# Tuning an antibody against ATP synthase subunit epsilon

The surface this antibody covers is a face of β-strands and the loops at their edges, with hydrophobic side chains lying beside polar and charged ones. It belongs to ATP synthase F1 subunit epsilon from an unclassified Candidatus Pelagibacterales bacterium, and the sequence may represent just one domain.

Target: MSDLFNFSVVTPEQTYLDGEASMVVVPGIEGDIGFLANHANIITSLRPGTIVVTSDKDTNSFNVEKGFVKFSENKLLVVAEGIVSE

Starting antibody Fv: VH: QVQLVQSGGGVVQPRRSLRLSCAASGFTFSSKDMHWVRQAPGKGLEWVAVILNDGSASYYADSVKGRFTVSRDNSKNTLYLQMNSLRAEDTSVYYCAREGPLDPKVKGYTLVLDTWGQGTLVTVSS VL: QPVLTQPPSASGSPGQRVTISCSGSSSNIGAFLVNWYQQLPGTAPKLLIYSNNKRPSGVPDRFSGSKSGTSASLAISGLQSEDEAVYYCAALDASLITEEVFGGGTKLTVL

Nothing here is measured: all structures and outcomes come from computational prediction. Antibody residues carry HC (heavy chain) or LC (light chain) and are numbered sequentially along each chain; unprefixed residues belong to the target. Each mutant is compared with the parent sequence, the best design up to that point.

## 1. HC D33N/L52P/G100I

HC D33 hydrogen-bonds to N41, HC L52 rests on I42 and I43, and HC G100 grazes E73. For this mutant, predicted association with the target is strongly disfavored relative to the parent sequence.

No reliable pose emerges, so contacts cannot explain the result. Introducing proline and replacing glycine both restrict the backbone, which might distort the loops.

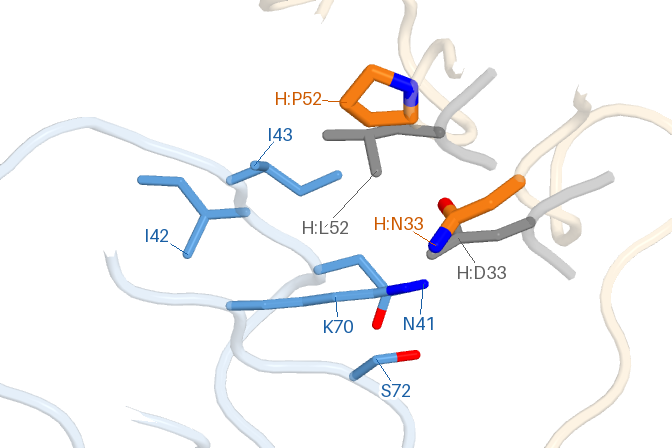
HC D33N/L52P near N41, I42 and I43, with old side chains gray, new ones orange and target residues blue. Dashes in these pictures mark polar contacts in a single prediction; a bond that most other predictions lack is treated as absent in the text.

## 2. HC K32S/V106S/K107G

HC K32 forms a salt bridge with E73, the HC V106 backbone bonds to K75, and HC K107 brushes D18. Under these substitutions, modelled binding is much worse.

HC S106 hydrogen-bonds to K75 and HC G107 still skims D18, but HC S32 has no stable partner. Removing two lysines near acidic residues may weaken the electrostatic match.

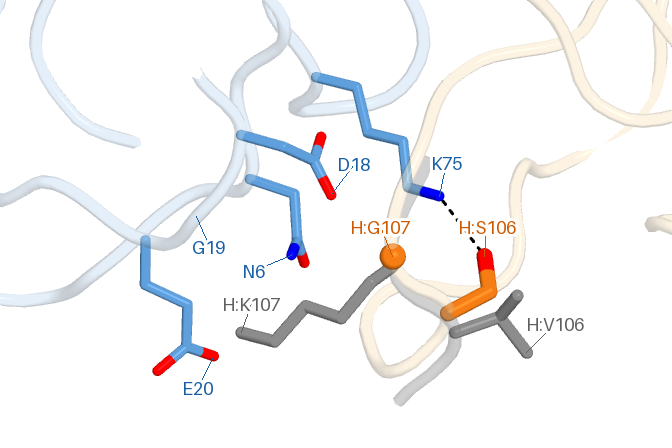
HC V106S/K107G near N6, D18 and K75.

## 3. HC V106L/K107R

The HC V106 backbone bonds to K75, while HC K107 only just reaches D18. Predicted binding after this pair is worse than the parent's.

HC L106 adds a backbone bond to N6, and HC R107 lies against D18 and G19, forming a salt bridge with D18. LC A31 loses its backbone bond to T15. The apparent gains leave the decline largely unexplained.

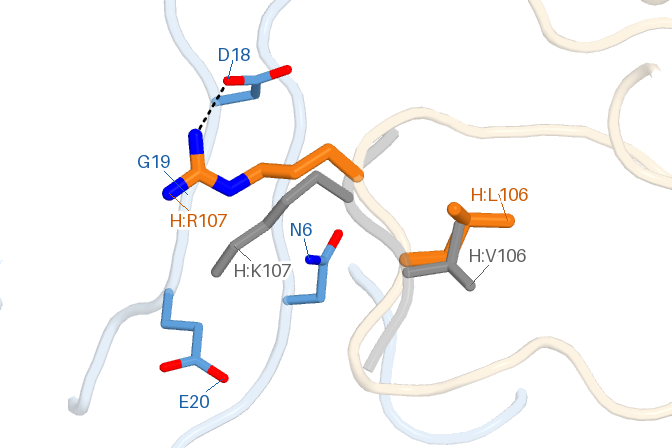
HC V106L/K107R beside N6, D18 and G19.

## 4. HC L102Q/G108I and LC S27G

HC L102 lies against E73 and K75, the HC G108 backbone bonds to D18 and K75, and LC S27 touches P12. For this mutant, predicted association is favored, and it becomes the parent sequence.

HC Q102 keeps the packing and hydrogen-bonds to K75 and, through its backbone, E73. HC I108 covers S8 and retains the K75 bond, while LC G27 bonds backbone to backbone with P12. The salt bridge from HC K32 to E73 goes, and one from HC D33 to K70 appears. Glutamine plausibly suits its charged neighbors better than leucine, though no substitution can be credited alone.

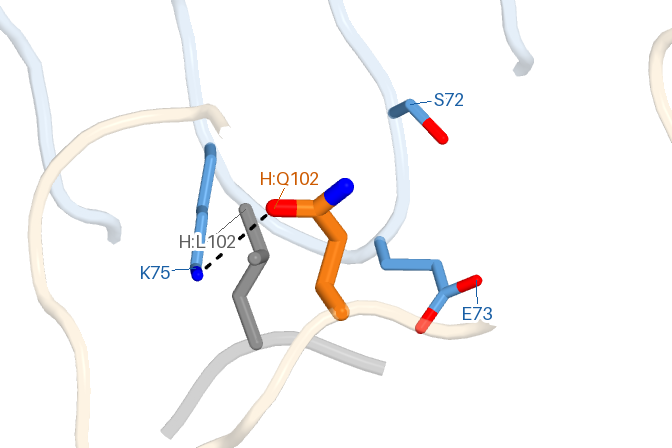
HC L102Q beside S72, E73 and K75.

## 5. HC V106A and LC S26G/A31K

The HC V106 backbone bonds to K75, LC S26 bonds to the P12 backbone, and LC A31 touches V10. Under these changes, binding is computed to be worse.

HC A106 keeps its bond, and LC K31 reaches V10, Q14 and the T11 and P12 backbones. However, LC G26 disengages, LC G27 loses its P12 bond and LC F32 leaves V10. The lysine's contacts may not repay that loosening of CDR-L1.

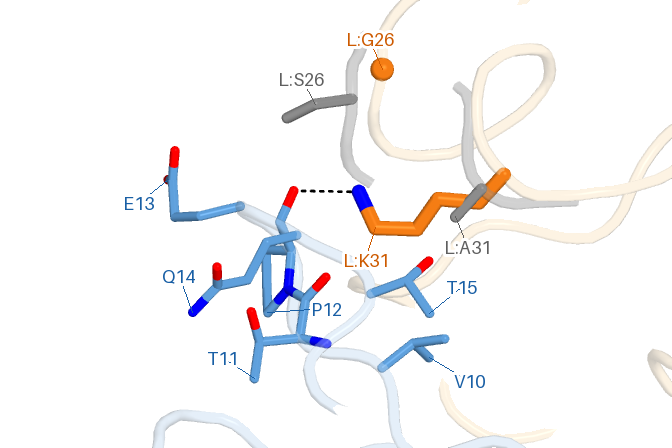
LC S26G/A31K along V10, P12 and Q14.

## 6. HC Q102L and LC F32L/A94V

HC Q102 hydrogen-bonds to E73 and K75, LC F32 covers V10 and L77, and LC A94 meets V10, T11 and P12. Expected binding after these substitutions falls far below the parent's.

The pose shifts. HC L102 scarcely reaches K75, which also loses backbone bonds from HC D103 and HC I108. LC V94 touches P12 and V79, while LC L32 retains only V10. Leucine may be too small to span the patch that phenylalanine covers.

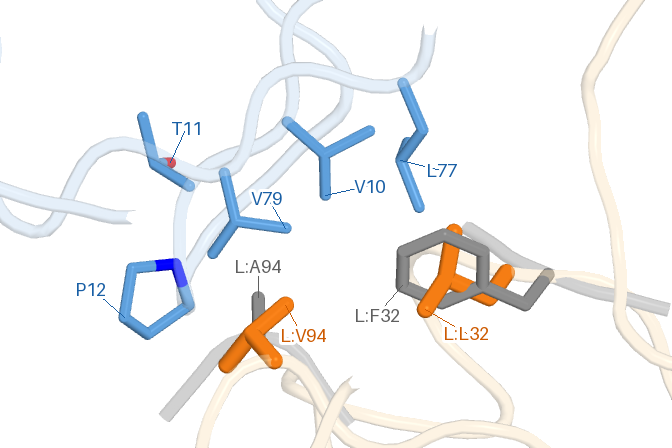
LC F32L/A94V facing V10, P12, L77 and V79.

## 7. HC L52F/Q102G and LC G27S

HC L52 sits on N41, I42 and I43, HC Q102 engages E73 and K75, and LC G27 bonds to the P12 backbone. For this mutant, predicted association is heavily disfavored.

The pose is too uncertain to interpret. Crowding by the larger ring is one possibility, but the other substitutions could contribute.

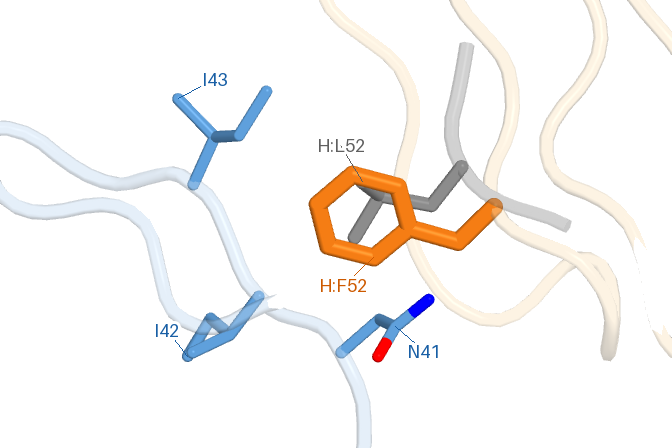
HC L52F near N41, I42 and I43.

## 8. HC D33W/K107Q/Y109D

HC D33 engages N41 and K70, and HC K107 touches N6. HC Y109 hydrogen-bonds to K70 and lies across it, S72, K75 and L77. Under these replacements, modelled binding is far worse.

No dependable pose remains. Aspartate might seem a good partner for the lysines, but it cannot reproduce a ring's broad packing, and tryptophan removes the acid that pairs with K70.

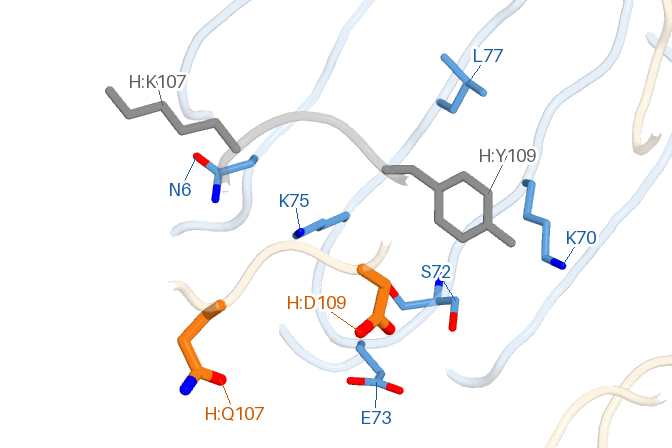
HC K107Q/Y109D laid onto the parent's pose, near N6, K70, K75 and L77.

## 9. LC A31V/A94V

LC A31 touches V10, and LC A94 contacts V10, T11 and P12. Predicted binding after this pair is better than the parent's, and both valines carry forward.

LC V31 meets Q14, and LC V94 packs against P12 and V79. HC K32 regains its E73 salt bridge as HC D33 loses its own to K70. Slightly larger nonpolar side chains probably fill this region better. LC A94V also appears in mutant 6, so that decline likely reflects its companions or their combination.

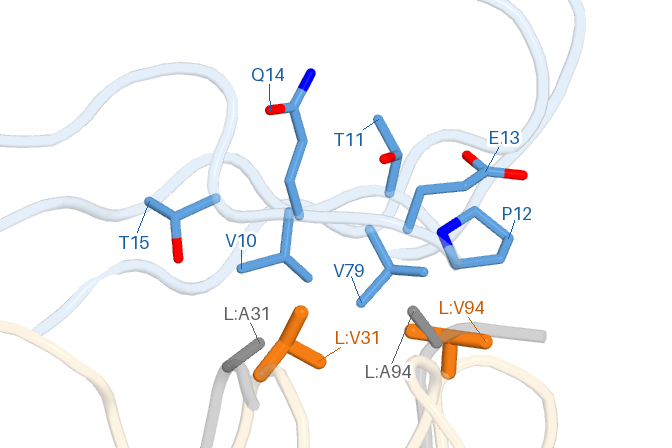
LC A31V/A94V around P12, Q14 and V79.

## 10. LC G27D/F32S

LC G27 bonds to the P12 backbone, and LC F32 spans V10 and L77. For this mutant, computed association is strongly disfavored.

There is no trustworthy pose to inspect. As in mutant 6, losing the ring may leave a hydrophobic patch poorly covered, although the aspartate could also disturb the loop.

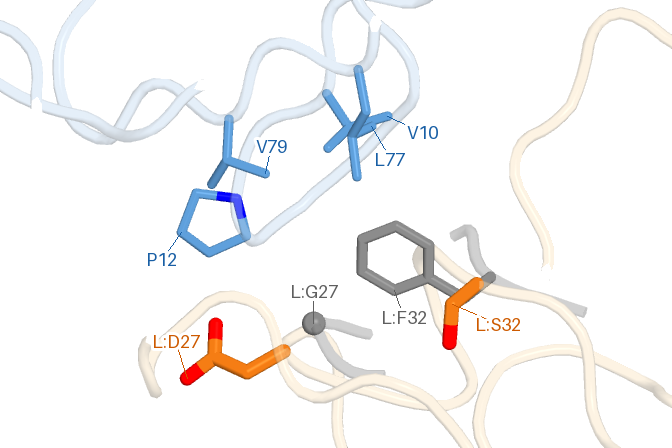
LC G27D/F32S laid onto the parent's pose, near V10, P12 and L77.

## 11. HC L52T and LC S26T/L92T

HC L52 rests on I43, LC S26 touches E13 and bonds to the P12 backbone, and LC L92 grazes L77. Under the three threonines, predicted binding is much worse.

HC T52 keeps I43, and LC T26 keeps the bond but loses E13. LC T92 has no lasting contact, while LC F32 leaves V10 and LC I97 leaves I43. The leucine at LC 92 may support neighboring side chains, though these modest changes hardly explain so large a drop.

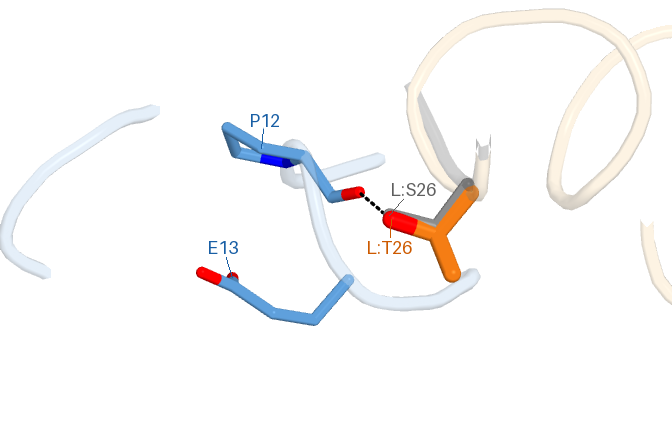
LC S26T beside P12 and E13.

## 12. HC L52F/Y109F and LC I97L

HC L52 touches I43, HC Y109 hydrogen-bonds to K70 and covers it, S72 and L77, and LC I97 spans I43 and F68. Modelled binding after these substitutions is far worse than the parent's.

HC F52 spreads over N41, I42 and I43, HC F109 packs without the hydrogen bond, and LC L97 trades I43 for L77 and V79. HC N53 leaves N41, and HC K32 loses E73. HC L52F is shared with mutant 7, making its bulk a suspect.

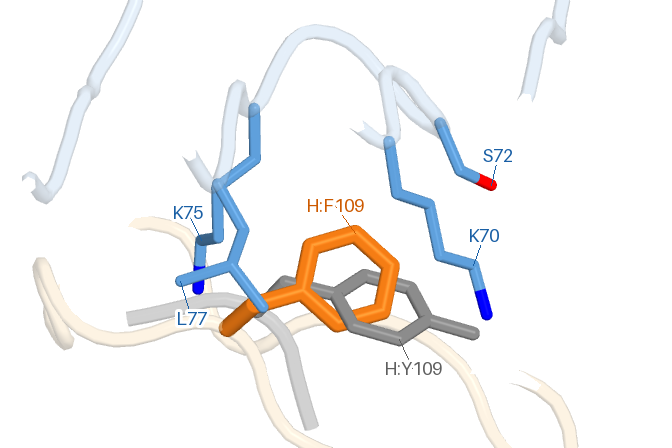
HC Y109F against K70, S72, K75 and L77.

## 13. HC L52T and LC I97M

Both HC L52 and LC I97 touch I43, and the latter also meets F68. For this mutant, predicted association is on par with the parent sequence, which is retained.

HC T52 moves to N41 and I42, and LC M97 stretches across K66, G67, F68, V79 and E81. HC V50 picks up I43, perhaps compensating. Threonine at HC 52 therefore seems unlikely to explain mutant 11 alone.

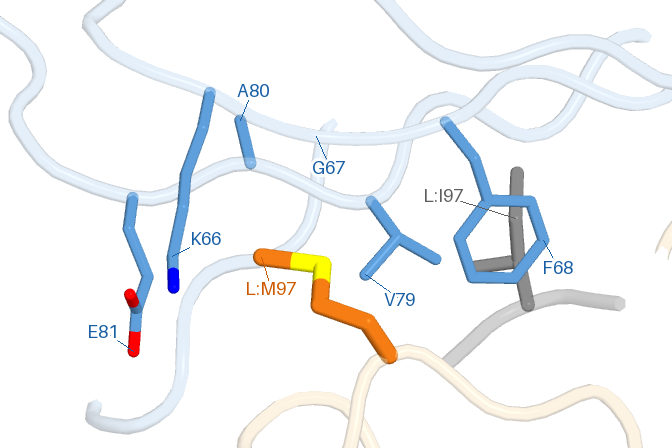
LC I97M near F68, V79 and E81, with the parent laid onto the new pose.

## 14. HC G100A and LC I97T

HC G100 skims E73, and LC I97 bridges I43 and F68. Under this pair, expected binding is essentially unaffected, and the parent stays.

HC A100 remains peripheral, while LC T97 contacts F68 and V79. Threonine is branched like isoleucine and may preserve enough packing.

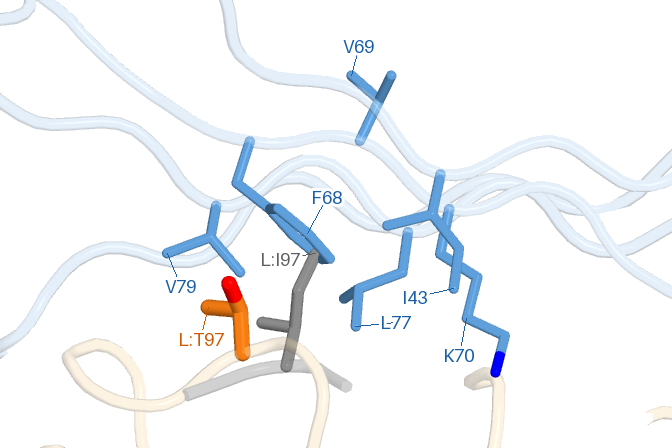
LC I97T near I43, F68 and V79.

## 15. LC G27W/I97A

LC G27 bonds to the P12 backbone, and LC I97 lies on I43 and F68. Predicted binding after these changes is much worse than the parent's.

LC W27 packs against P12 and E81 without the backbone bond, LC S26 leaves E13, and LC A97 retains only F68. Tryptophan may crowd the loop, alanine may underfill its site, or both.

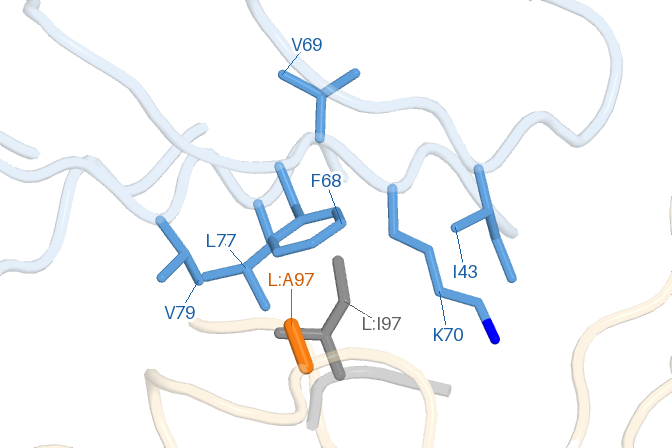
LC I97A near I43, F68 and V79.

## 16. HC Q102G/I108G/Y109F

HC Q102 engages E73 and K75, HC I108 covers S8 and bonds to K75, and HC Y109 packs and hydrogen-bonds at K70. For this mutant, modelled association is comparable, so the parent remains.

The glycines contribute little contact, but HC F109 covers K70, K75, L76 and L77. HC P101 now touches E73 and bonds to K75 through its backbone, apparently compensating. The tyrosine hydroxyl looks dispensable here, which adds to the suspicion on HC L52F in mutants 7 and 12.

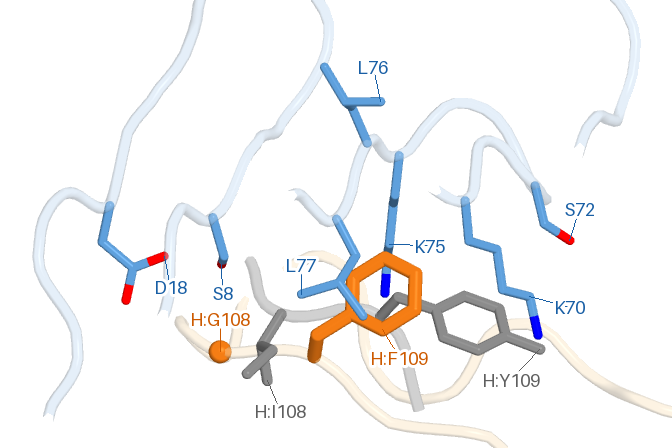
HC I108G/Y109F near S8, K70, K75 and L77.

## 17. HC V106T/K107Y and LC S95F

The HC V106 backbone bonds to K75, HC K107 lies along N6, D18 and G19, and LC S95 brushes F68. Under these substitutions, predicted binding is better, and this becomes the parent sequence.

HC T106 adds a backbone bond to N6 and a further hydrogen bond to K75, while HC Q102 loses its own to that lysine. HC Y107 keeps the packing and gains a backbone bond to S8, and LC F95 settles against P12. Rings plausibly suit the exposed glycine and proline surfaces, but the credit is shared.

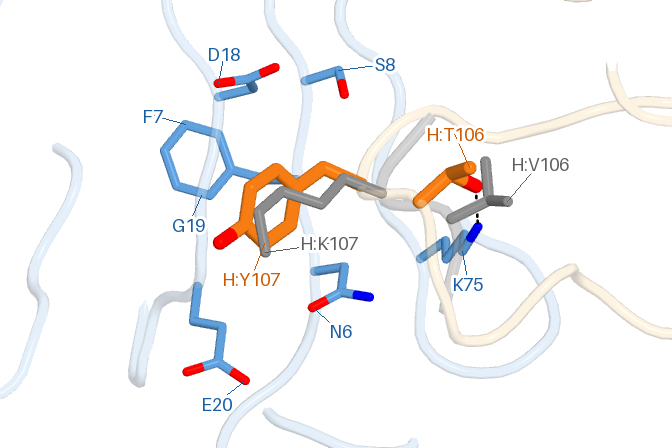
HC V106T/K107Y beside N6, S8, G19 and K75.

## 18. HC K32H/Q102E/Y107Q

HC K32 pairs with E73, HC Q102 contacts E73 and K75, and HC Y107 covers N6, D18 and G19 while bonding to S8. Computed binding after these substitutions is far worse than the parent's.

HC H32 loses its partner, HC E102 forms a salt bridge with K75, and HC Q107 bonds to the F7 and G19 backbones. HC I108 loses its backbone bonds to S8 and K75. The new salt bridge may not offset those losses and the placement of an acid beside E73.

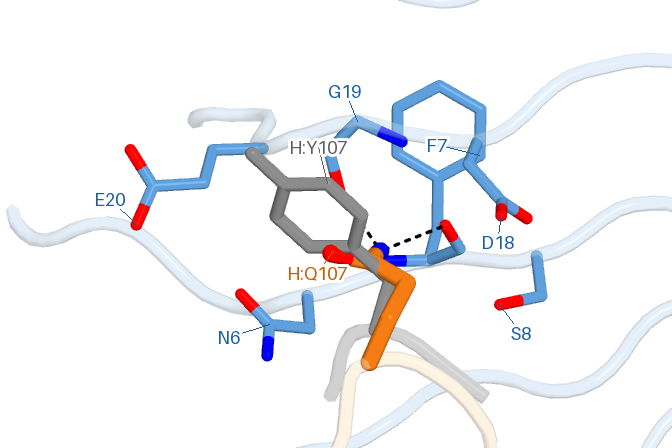
HC Y107Q near N6, F7, D18 and G19.

## What the target wants

Mutant 17 is the best design overall, with a confidently modelled interface and predicted binding far better than at the start. It carries HC L102Q/V106T/K107Y/G108I and LC S27G/A31V/A94V/S95F.

Final sequence: VH: QVQLVQSGGGVVQPRRSLRLSCAASGFTFSSKDMHWVRQAPGKGLEWVAVILNDGSASYYADSVKGRFTVSRDNSKNTLYLQMNSLRAEDTSVYYCAREGPQDPKTYIYTLVLDTWGQGTLVTVSS VL: QPVLTQPPSASGSPGQRVTISCSGSSGNIGVFLVNWYQQLPGTAPKLLIYSNNKRPSGVPDRFSGSKSGTSASLAISGLQSEDEAVYYCAALDVFLITEEVFGGGTKLTVL

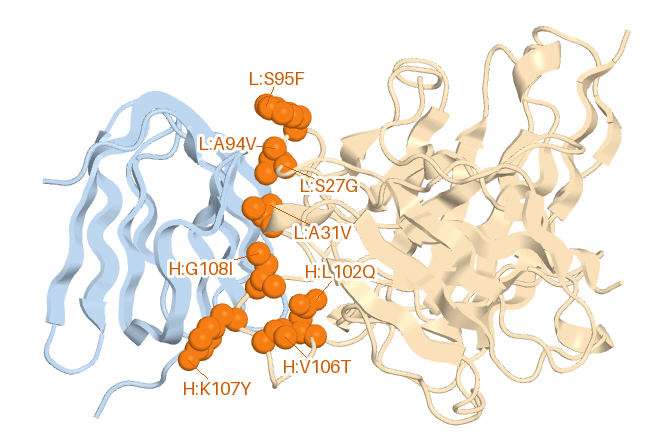
The final complex, with the target pale blue, the antibody pale orange and side chains that differ from the start as orange spheres.

The predictions favor a CDR-H3 whose backbone bonds to N6, S8 and K75, with threonine at HC 106, tyrosine at HC 107 and an aromatic ring at HC 109 over K70 and L77. Nearby, HC E99 pairs with K70, HC D33 bonds to N41, and lysine at HC 32 appears preferable even though its bridge to E73 comes and goes.

On the hydrophobic surface, they favor phenylalanine at LC 32 over V10 and L77, valines at LC 31 and LC 94, and LC F95 against P12, with LC S26 and LC G27 bonding to the P12 backbone. Medium-sized side chains suit HC 52 near I43 and LC 97 on F68.

The choices to avoid are phenylalanine or proline at HC 52, a smaller residue at LC 32, aspartate at HC 109, and bulk or charge at LC 27. Each appears only alongside other substitutions, so these cautions remain inferences.